Researcher: The target is a tautomerase cis-CaaD-like domain-containing protein from Vanrija, possibly just one domain of it: MPTYVAKVPAGLLNAAQKLAMARAIAKRHVEASGTPKFMSQVLIDEDSPTALRFVGGEPVGEADPKGHIWIRADIKAGRPAEFKKNLMFNIINDVSQITGVRKEFVWVYLNDLLPDGVVEFGQVLYKGPEDQAGWIASLPEDIRAKLGK

The starting antibody Fv, with its heavy (HC) and light (LC) chains each numbered sequentially, is: VH: DVQLQESGPSLVKPSQTLSLTCSVTGDDIEFYNWSWIRKFPGNRLEYMGFVGVAGRTKYNPSLKSRISITRDTSKNQYYLDLNSVTTEDTATYYCANNNDFYWGQGTLVTVSA VL: DIVLTQSPATLSVTPGNSVSLSCRASQSISYSLHWYQQKSHESPRLLIKYTSQLMSGIPSRFSGSGSGTDFTLSINSVETEDFGMYFCQQSRTFIQTFGGGTKLEIK

Predicted starting complex, target first:
Amino acid sequence: MPTYVAKVPAGLLNAAQKLAMARAIAKRHVEASGTPKFMSQVLIDEDSPTALRFVGGEPVGEADPKGHIWIRADIKAGRPAEFKKNLMFNIINDVSQITGVRKEFVWVYLNDLLPDGVVEFGQVLYKGPEDQAGWIASLPEDIRAKLGK
Amino acid sequence: DVQLQESGPSLVKPSQTLSLTCSVTGDDIEFYNWSWIRKFPGNRLEYMGFVGVAGRTKYNPSLKSRISITRDTSKNQYYLDLNSVTTEDTATYYCANNNDFYWGQGTLVTVSA
Amino acid sequence: DIVLTQSPATLSVTPGNSVSLSCRASQSISYSLHWYQQKSHESPRLLIKYTSQLMSGIPSRFSGSGSGTDFTLSINSVETEDFGMYFCQQSRTFIQTFGGGTKLEIK
């Protein structure tokens, strides 16, 4: 955990920008949580060329010529409000710079998931931070190596 | 670690163009906004502008058409050109990034006859 | 332009005491306010970004608070290495602005 899905306008980003954006999102989550980097999944989900996106009934390009970015994330429940606020604003700042979309039009939604609703690496997710080491130790060796354990 | 280093002349004559280089290591300048900031005698700070993704620029209106910020991503460098300088442009010039707010060490540029 | 007004201009304090430095914006900047320390002949050192995010390597006696137009940098139990200039910076707009600074000096 976590998984981030970034919905981006068609044709806004080249491949290098998508990579930079995915790396920035993962970096900010690791910085905030200390979670091993390999636990962070980021999907850059580009709109279909024929898809339309509206805010307030108007095409988003009128509010910002580069459009509007929506980032949804499933994160482990129980993070303090200050943790979530700092994470969201750090992501917004990085994404705005990489994409050229104004900060006001980079929206970030965080969804809290209880660990018993999450399976990763074939195991139900650990509950608290004190359980992480034991959970990692029970994983296959090749996966532990990717987590730096 | 990101490091920024300013270079260029320390003395420029009035009416000439002030040209500075910022060399960046530890990050790729292609994707973030990379800024020039100056500190006047008397400790006033002025944000001059930036260059960012696709070479997009934004400049402080107080500098109007005198300023140009460009980049060379193959050298991982970006540049300041400030035209038609006067003694009022004497300042310490800093380069800085906008994602984690790293600053260079600064370079003093004096404008005098 | 968004004007940032720092007060006081100079703050004299005995080491061990606590202080608060003010930065006020002429219009709302939400949480986009950053705090720097600058000592003589050095580049500015970022202490806090986005109102309250303490940077790695900055002592925990530094903290930031506020939102909108009123922001505070707090230093609990000032130490001798804390003396110097403090600046605020806003990044809500693409063309950023800085406060005039507060000089923190020994009483």
């Amino acid at each position: 955990m976590p998984t981030y899905v970034a919905k981006v306008p068609a044709g806004l980003l080249n491949a290098a920008q998508k990579l930079a954006m995915a790396r920035a999102i993962a970096k900010r989550h690791v910085e905030a949580s200390g979670t091993p980097k390999f636990m962070s999944q980021v999907l850059i989900d580009e709109d279909s060329p024929t898809a339309l996106r509206f805010v307030g009934g108007e095409p988003v390009g009128e509010a910002d010529p580069k459009g509007h970015i929506w980032i949804r994330a499933d994160i482990k429940a129980g993070r303090p409000a200050e943790f979530k606020k700092n994470l969201m604003f750090n992501i917004i700042n990085d994404v705005s710079q990489i994409t050229g979309v104004r900060k006001e039009f980079v929206w970030v939604y965080l969804n809290d998931l209880l660990p018993d609703g999450v399976v990763e690496f074939g195991q139900v997710l650990y509950k608290g931070p004190e359980d992480q080491a034991g959970w990692i130790a029970s994983l296959p060796e090749d996966i532990r190596a990717k987590l730096g354990k | 670690d990101v490091q920024l280093q300013e270079s260029g002349p320390s003395l420029v004559k009035p009416s000439q163009t002030l040209s500075l280089t910022c060399s960046v290591t530890g990050d790729d300048i292609e994707f973030y906004n990379w800024s020039w900031i100056r500190k006047f005698p008397g400790n006033r700070l002025e944000y001059m502008g930036f260059v960012g993704v696709a070479g997009r620029t934004k400049y402080n209106p107080s500098l109007k058409s005198r300023i140009s910020i460009t980049r060379d991503t193959s050298k991982n460098q970006y540049y300041l050109d400030l035209n038609s300088v006067t003694t009022e442009d004497t300042a310490t010039y800093y380069c800085a990034n906008n994602n984690d707010f790293y600053w260079g060490q600064g370079t003093l540029v004096t404008v005098s006859a | 332009d968004i004007v940032l007004t720092q007060s006081p201009a100079t703050l004299s304090v005995t080491p061990g005491n606590s202080v608060s430095l003010s930065c006020r914006a002429s219009q709302s900047i939400s949480y986009s306010l950053h705090w720097y320390q600058q000592k003589s002949h050095e580049s500015p050192r970022l202490l806090i970004k986005y109102t309250s995010q303490l940077m790695s390597g900055i002592p925990s006696r530094f903290s930031g608070s506020g939102s909108g137009t009123d922001f505070t940098l707090s230093i609990n139990s000032v130490e001798t290495e804390d003396f110097g200039m403090y600046f605020c910076q806003q990044s809500r707009t693409f063309i950023q602005t800085f406060g005039g600074g507060t000089k923190l000096e020994i009483k």

Modeller: All the structures and binding effects here come from computation rather than measurement.

Researcher: Can a variant with aspartate in place of HC Asn99 out-bind the starting design?

Modeller: No, it is predicted to fall short. Asn99, in CDR-H3, hydrogen-bonds through its backbone to the target's Arg28. The aspartate keeps no stable contact, and the antibody settles in a different pose. A backbone bond needn't depend on the side chain, so the added charge may be upsetting how the loop sits. The starting design remains the incumbent.

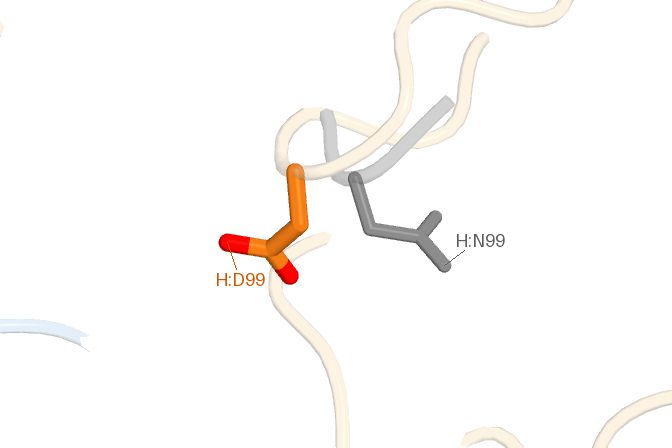
Aspartate in place of HC Asn99, with the old binder overlaid on the new pose, old side chain gray and new orange; target residues, blue in these close-ups, are too distant to appear. Dashes in these pictures mark polar contacts in a single prediction; the text follows the consensus of the predictions, so the two can differ.

Researcher: Gain, loss or no change from tyrosine in place of HC Phe31?

Modeller: Essentially no predicted change. This CDR-H1 phenylalanine rests against Ala20 on a target helix, and tyrosine touches Leu19 and Arg23 as well. Either ring seems to suit the patch, with the hydroxyl adding little. Phenylalanine stays.

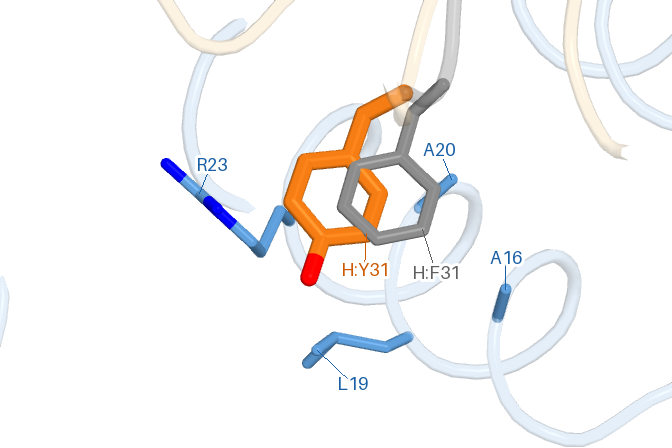
Tyrosine in place of HC Phe31 beside target Ala16, Leu19, Ala20 and Arg23, with the old binder overlaid on the new pose.

Researcher: Explain what glutamine in place of HC Asp100, with arginine in place of LC Lys49, does to binding.

Modeller: It severely impairs predicted binding. Asp100, in CDR-H3, forms salt bridges with the target's Lys27 and Arg28, although the like-charged Glu31 is nearby. Lys49, in the framework, sits close to that same positive Arg28. The variant has no dependable pose. Glutamine gives up the salt bridges while arginine keeps the potential repulsion, but this step can't separate their effects. Neither is kept.

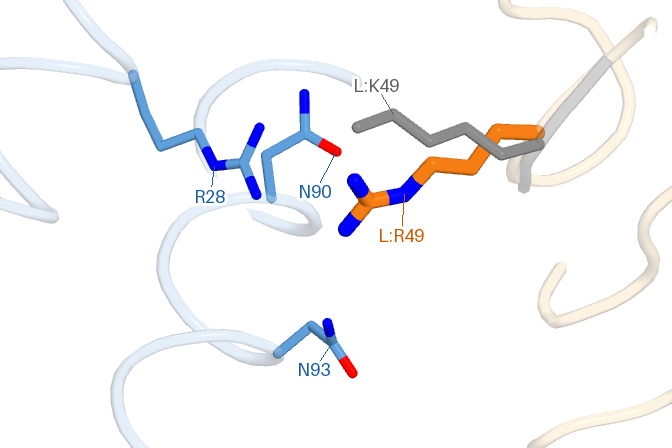
Arginine in place of LC Lys49, overlaid on the earlier design's pose near target Arg28, Asn90 and Asn93.

Researcher: Judge aspartate in place of HC Asn33, with glutamine in place of HC Asn98: does binding drop?

Modeller: Yes, it drops steeply in the prediction. Both asparagines meet Gln97 on a target helix, Asn33 packing against it from CDR-H1 and Asn98 making a backbone hydrogen bond from CDR-H3. No reliable pose emerges after the edits. Adding charge and length around one neutral residue may disturb the fit, though either edit could be responsible. The incumbent stands.

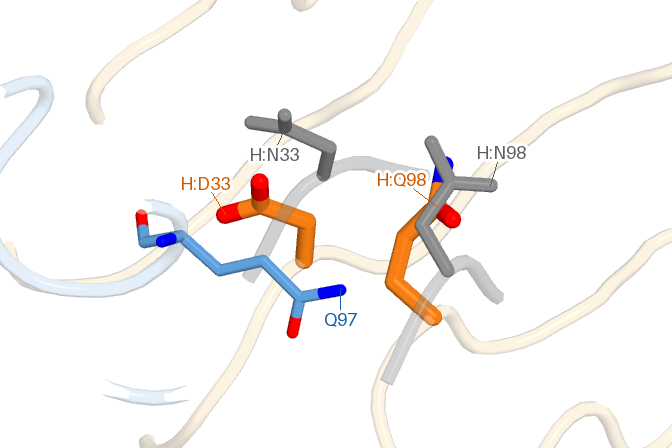
Aspartate in place of HC Asn33 and glutamine in place of HC Asn98, with target Gln97.

Researcher: Take leucine in place of both HC Tyr32 and HC Asn99, and asparagine in place of LC Ser52. Can that beat the incumbent?

Modeller: No, it is expected to fall far short. Three contacts are at stake: Tyr32 in CDR-H1 lies against the target's Ile98, Asn99 has its backbone bond to Arg28, and Ser52 in CDR-L2 hydrogen-bonds to the target's Glu82. The variant's placement is too uncertain to show which edit does the damage, and all are dropped.

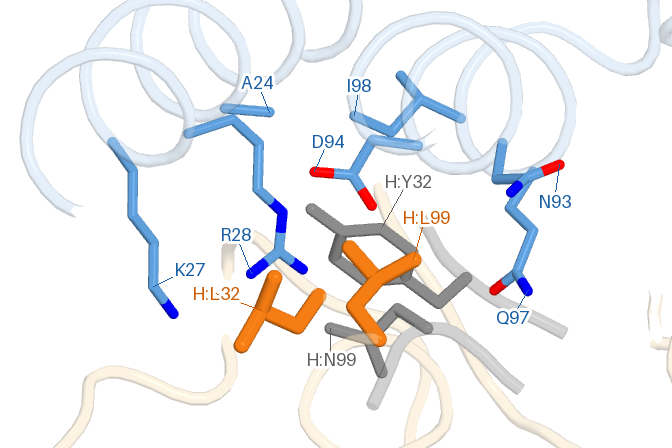
Leucines in place of HC Tyr32 and Asn99, with target residues including Lys27, Arg28, Asp94, Gln97 and Ile98.

Researcher: Gain, loss or no change from leucine in place of HC Tyr32, this time with methionine in place of HC Asn98?

Modeller: A predicted loss. Leucine gives up tyrosine's packing on the target's Ile98 and finds no lasting partner. Methionine preserves the backbone bond to the target's Gln97, and LC Tyr50 gains a hydrogen bond to the target's Lys103. The lost packing is a plausible cost, but methionine may contribute too. Neither edit goes forward.

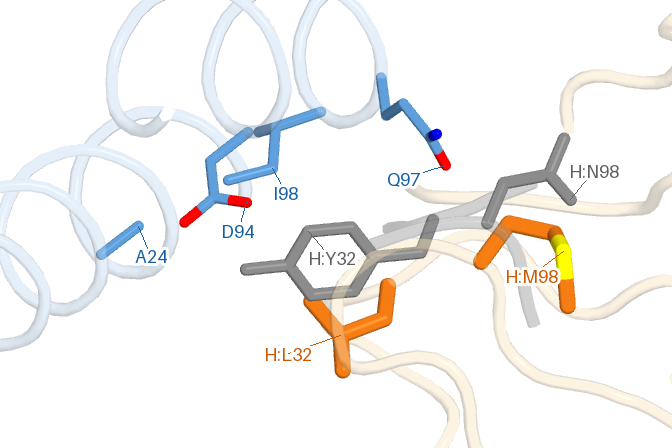
Leucine in place of HC Tyr32 and methionine in place of HC Asn98, near target Ala24, Asp94, Gln97 and Ile98.

Researcher: What does aspartate in place of LC Ser32 do to binding?

Modeller: It enhances predicted binding. The CDR-L1 serine has no consistent contact, whereas aspartate packs against Lys103, in a target loop, and forms a salt bridge with it. An idle position now supplies a complementary charge, which probably explains the gain. This variant becomes the incumbent.

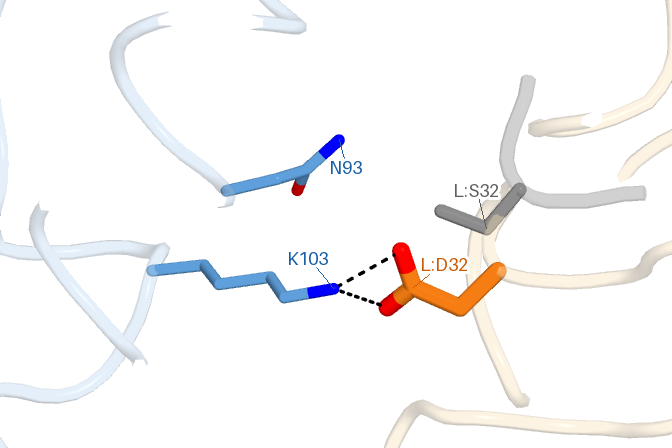
Aspartate in place of LC Ser32, with target Asn93 and Lys103.

Researcher: Judge valine in place of HC Asp100: does binding drop?

Modeller: Yes, the computed drop is large, and no credible pose remains. Valine can't form aspartate's salt bridges with the target's Lys27 and Arg28. As a lone edit, it suggests that those bridges matter much more than any relief from repulsion by the target's Glu31. Aspartate stays.

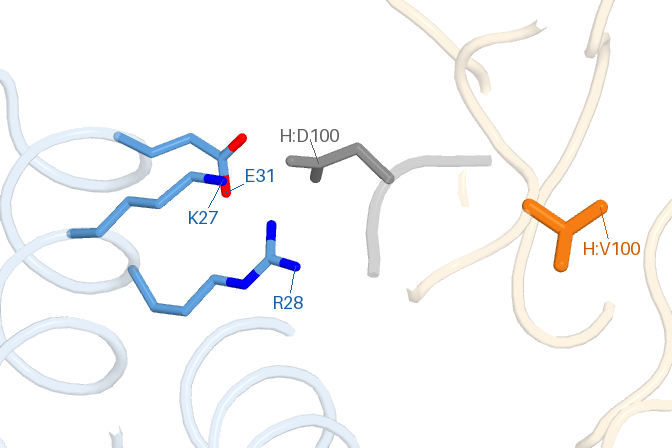
Valine in place of HC Asp100, overlaid on the earlier design's pose beside target Lys27, Arg28 and Glu31.

Researcher: Can isoleucine in place of LC Asp32 out-bind the incumbent?

Modeller: No, it falls short in the prediction. Isoleucine only grazes the target's Lys103, and the salt bridge disappears. New packing between LC Phe94 and the target's Ser96 doesn't compensate. Since both serine and isoleucine trail aspartate, charge seems to be what this position rewards, and Asp32 is retained.

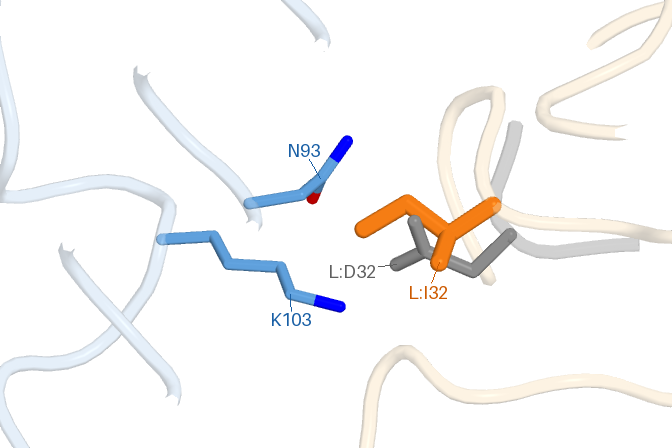
Isoleucine in place of LC Asp32, with target Asn93 and Lys103.

Researcher: Gain, loss or no change from arginine in place of LC Gln53?

Modeller: No appreciable change is predicted. This CDR-L2 glutamine packs against Asn86 and hydrogen-bonds to Asn90 on a target helix. Arginine does both and adds a hydrogen bond to Asn86. Exposed hydrogen bonds compete with water, which may be why the extra one buys nothing. Glutamine stays.

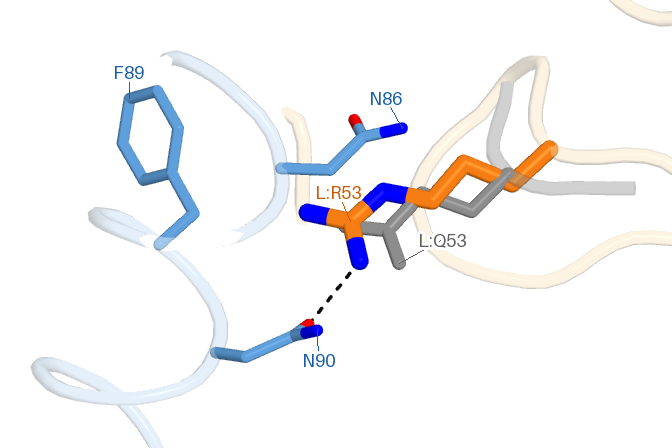
Arginine in place of LC Gln53, with target Asn86, Phe89 and Asn90.

Researcher: Explain the effect of serine in place of both HC Asn33 and LC Gln96.

Modeller: Together they enhance modelled binding. In the incumbent, Asn33 hydrogen-bonds to the backbone of the target's Gln97. Serine also bonds to Gln97, and HC Asn98 trades its backbone bond for a side-chain bond to that residue. LC Arg92 gains packing on the target's Glu104, while HC Val53 loses touch with the target's Ala16. LC position 96, in CDR-L3, has no steady contact before or after. Smaller side chains may let the loops settle better, but the credit belongs to the pair, and both enter the incumbent.

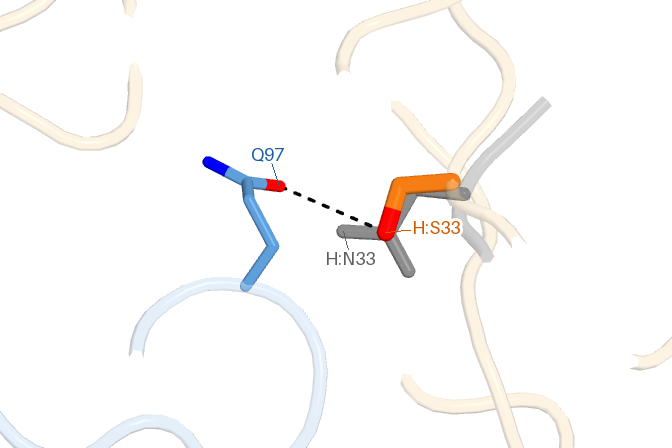
Serine in place of HC Asn33, with target Gln97.

Researcher: Now leucine in place of HC Ser33, and tyrosine in place of both HC Val53 and LC Arg92. Does binding drop?

Modeller: Yes, it is predicted to drop sharply, leaving no trustworthy pose. Leucine can't make serine's side-chain hydrogen bond to the target's Gln97. Val53, in CDR-H2, nestles against the target's Gln17, Ala20 and Ile98, where tyrosine may be too bulky. Replacing Arg92 in CDR-L3 removes a salt bridge to the target's Glu104. Any of these could hurt, and none is kept.

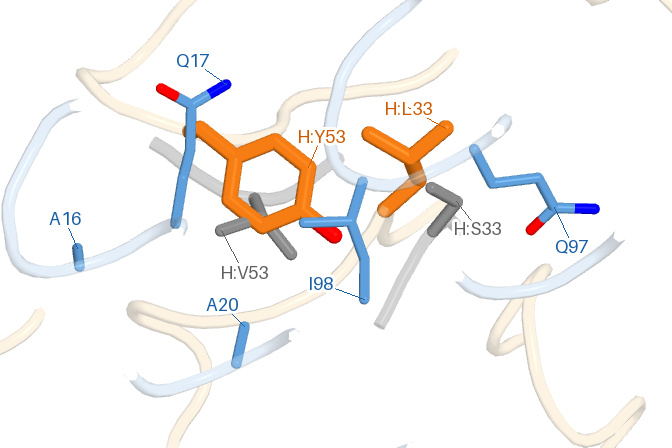
Leucine in place of HC Ser33 and tyrosine in place of HC Val53, with target Ala16, Gln17, Ala20, Gln97 and Ile98.

Researcher: Can glutamate in place of both HC Tyr32 and HC Lys58 out-bind the incumbent?

Modeller: No, the prediction is roughly a tie. In the incumbent, Tyr32 just brushes the target's Lys27, and glutamate makes a salt bridge there. Position 58, in CDR-H2, has no persistent contact either way. HC Asn98 also gains packing and a backbone bond with the target's Gln97. The contacts don't explain why these additions bring no benefit. The incumbent is unchanged.

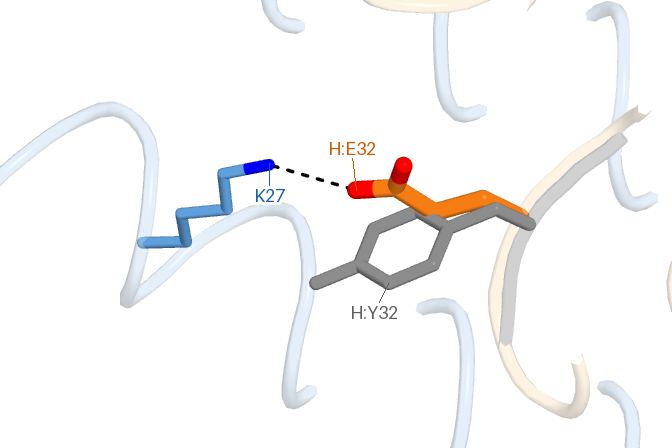
Glutamate in place of HC Tyr32, with target Lys27.

Researcher: Gain, loss or no change from arginine in place of HC Asp27, with leucine in place of HC Phe31?

Modeller: A computed loss. Asp27, in CDR-H1, has no regular partner, but arginine brings a positive charge close to the target's Lys27. Leucine touches the target's Leu19, Ala20 and Arg23, as phenylalanine does in the incumbent. Elsewhere, HC Val53 regains the target's Ala16 and HC Asn99 loses a hydrogen bond to the target's Asp94. Repulsion is a likely contributor, though losing the ring could matter too. Both edits are discarded.

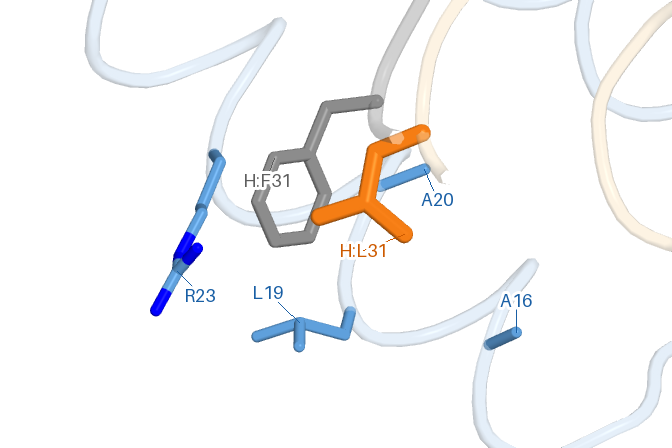
Leucine in place of HC Phe31, with target Ala16, Leu19, Ala20 and Arg23.

Researcher: What happens to binding with glutamate in place of both HC Lys58 and LC Met55, and glutamine in place of HC Asn99?

Modeller: It improves in the prediction. Glutamine keeps the backbone bond to the target's Arg28 and exchanges asparagine's hydrogen bond to Asp94 for packing against Asp94 and Gln97. Neither position 58 nor LC position 55, in CDR-L2, has a stable contact before or after. Packing also appears between HC Val53 and target Ala16, HC Asn98 and target Gln97, and LC Phe94 and target Ser96. A longer, neutral, polar side chain may fit position 99 better, but the glutamates could help indirectly. All three join the incumbent.

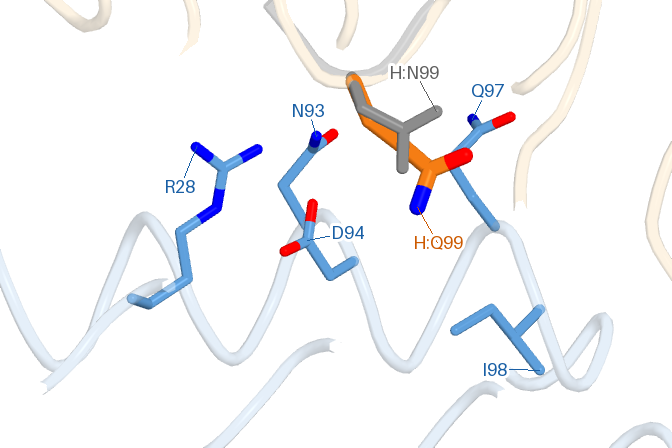
Glutamine in place of HC Asn99, with target Arg28, Asn93, Asp94, Gln97 and Ile98.

Researcher: Judge glycine in place of HC Asp100: does binding drop?

Modeller: Yes, predicted binding drops heavily. The salt bridges to the target's Lys27 and Arg28 vanish, and the neighbors suffer too: HC Gln99 loses its backbone bond to Arg28, and HC Asn98 loses its hydrogen bond and packing with the target's Gln97. HC Ser33 and Phe50 pack on Gln97 instead, without making up the loss. Aspartate apparently anchors CDR-H3, so it stays.

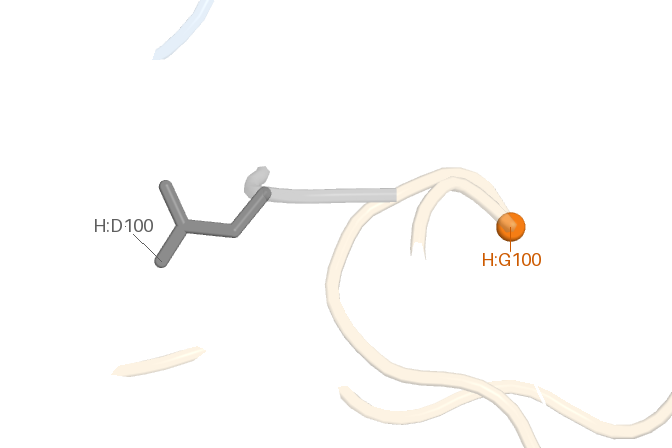
Glycine in place of HC Asp100, with the old binder overlaid on the new pose and no target residue near enough to draw.

Researcher: Which design comes out best overall?

Modeller: The one carrying HC Ser33, Glu58 and Gln99 with LC Asp32, Glu55 and Ser96. It is predicted to bind far better than the start, with a confidently modelled interface. Its sequence is: VH: DVQLQESGPSLVKPSQTLSLTCSVTGDDIEFYSWSWIRKFPGNRLEYMGFVGVAGRTEYNPSLKSRISITRDTSKNQYYLDLNSVTTEDTATYYCANNQDFYWGQGTLVTVSA VL: DIVLTQSPATLSVTPGNSVSLSCRASQSISYDLHWYQQKSHESPRLLIKYTSQLESGIPSRFSGSGSGTDFTLSINSVETEDFGMYFCQQSRTFISTFGGGTKLEIK

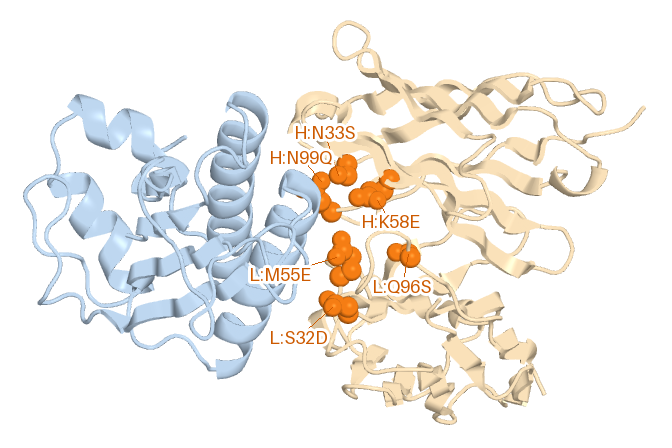
The final complex, target pale blue and binder pale orange, with side chains that differ from the start as orange spheres.

Researcher: What does this target want from a binder?

Modeller: The predictions most clearly favor aspartate at HC 100, facing the target's Lys27 and Arg28, and at LC 32, facing its Lys103. LC Arg92 adds a salt bridge to the target's Glu104, though it is never edited alone.

Around the target's Gln97, they favor neutral polar side chains: HC Ser33, Asn98 and Gln99, with the evidence coming mostly from combined edits. Against the helix bearing the target's Ala20, the favored design has a ring at HC 31, where phenylalanine or tyrosine serves, and a compact valine at HC 53. Along the target's Asn86 to Asn93, it uses LC Tyr50 and a long hydrogen-bonding side chain at LC 53, either glutamine or arginine.

The predictions argue against neutralizing either key aspartate or putting aspartate at HC 99. More tentatively, they disfavor leucine at HC 32, added bulk at HC 33 and 53, and positive charge near the target's Lys27. Extra contacts alone don't guarantee better predicted binding.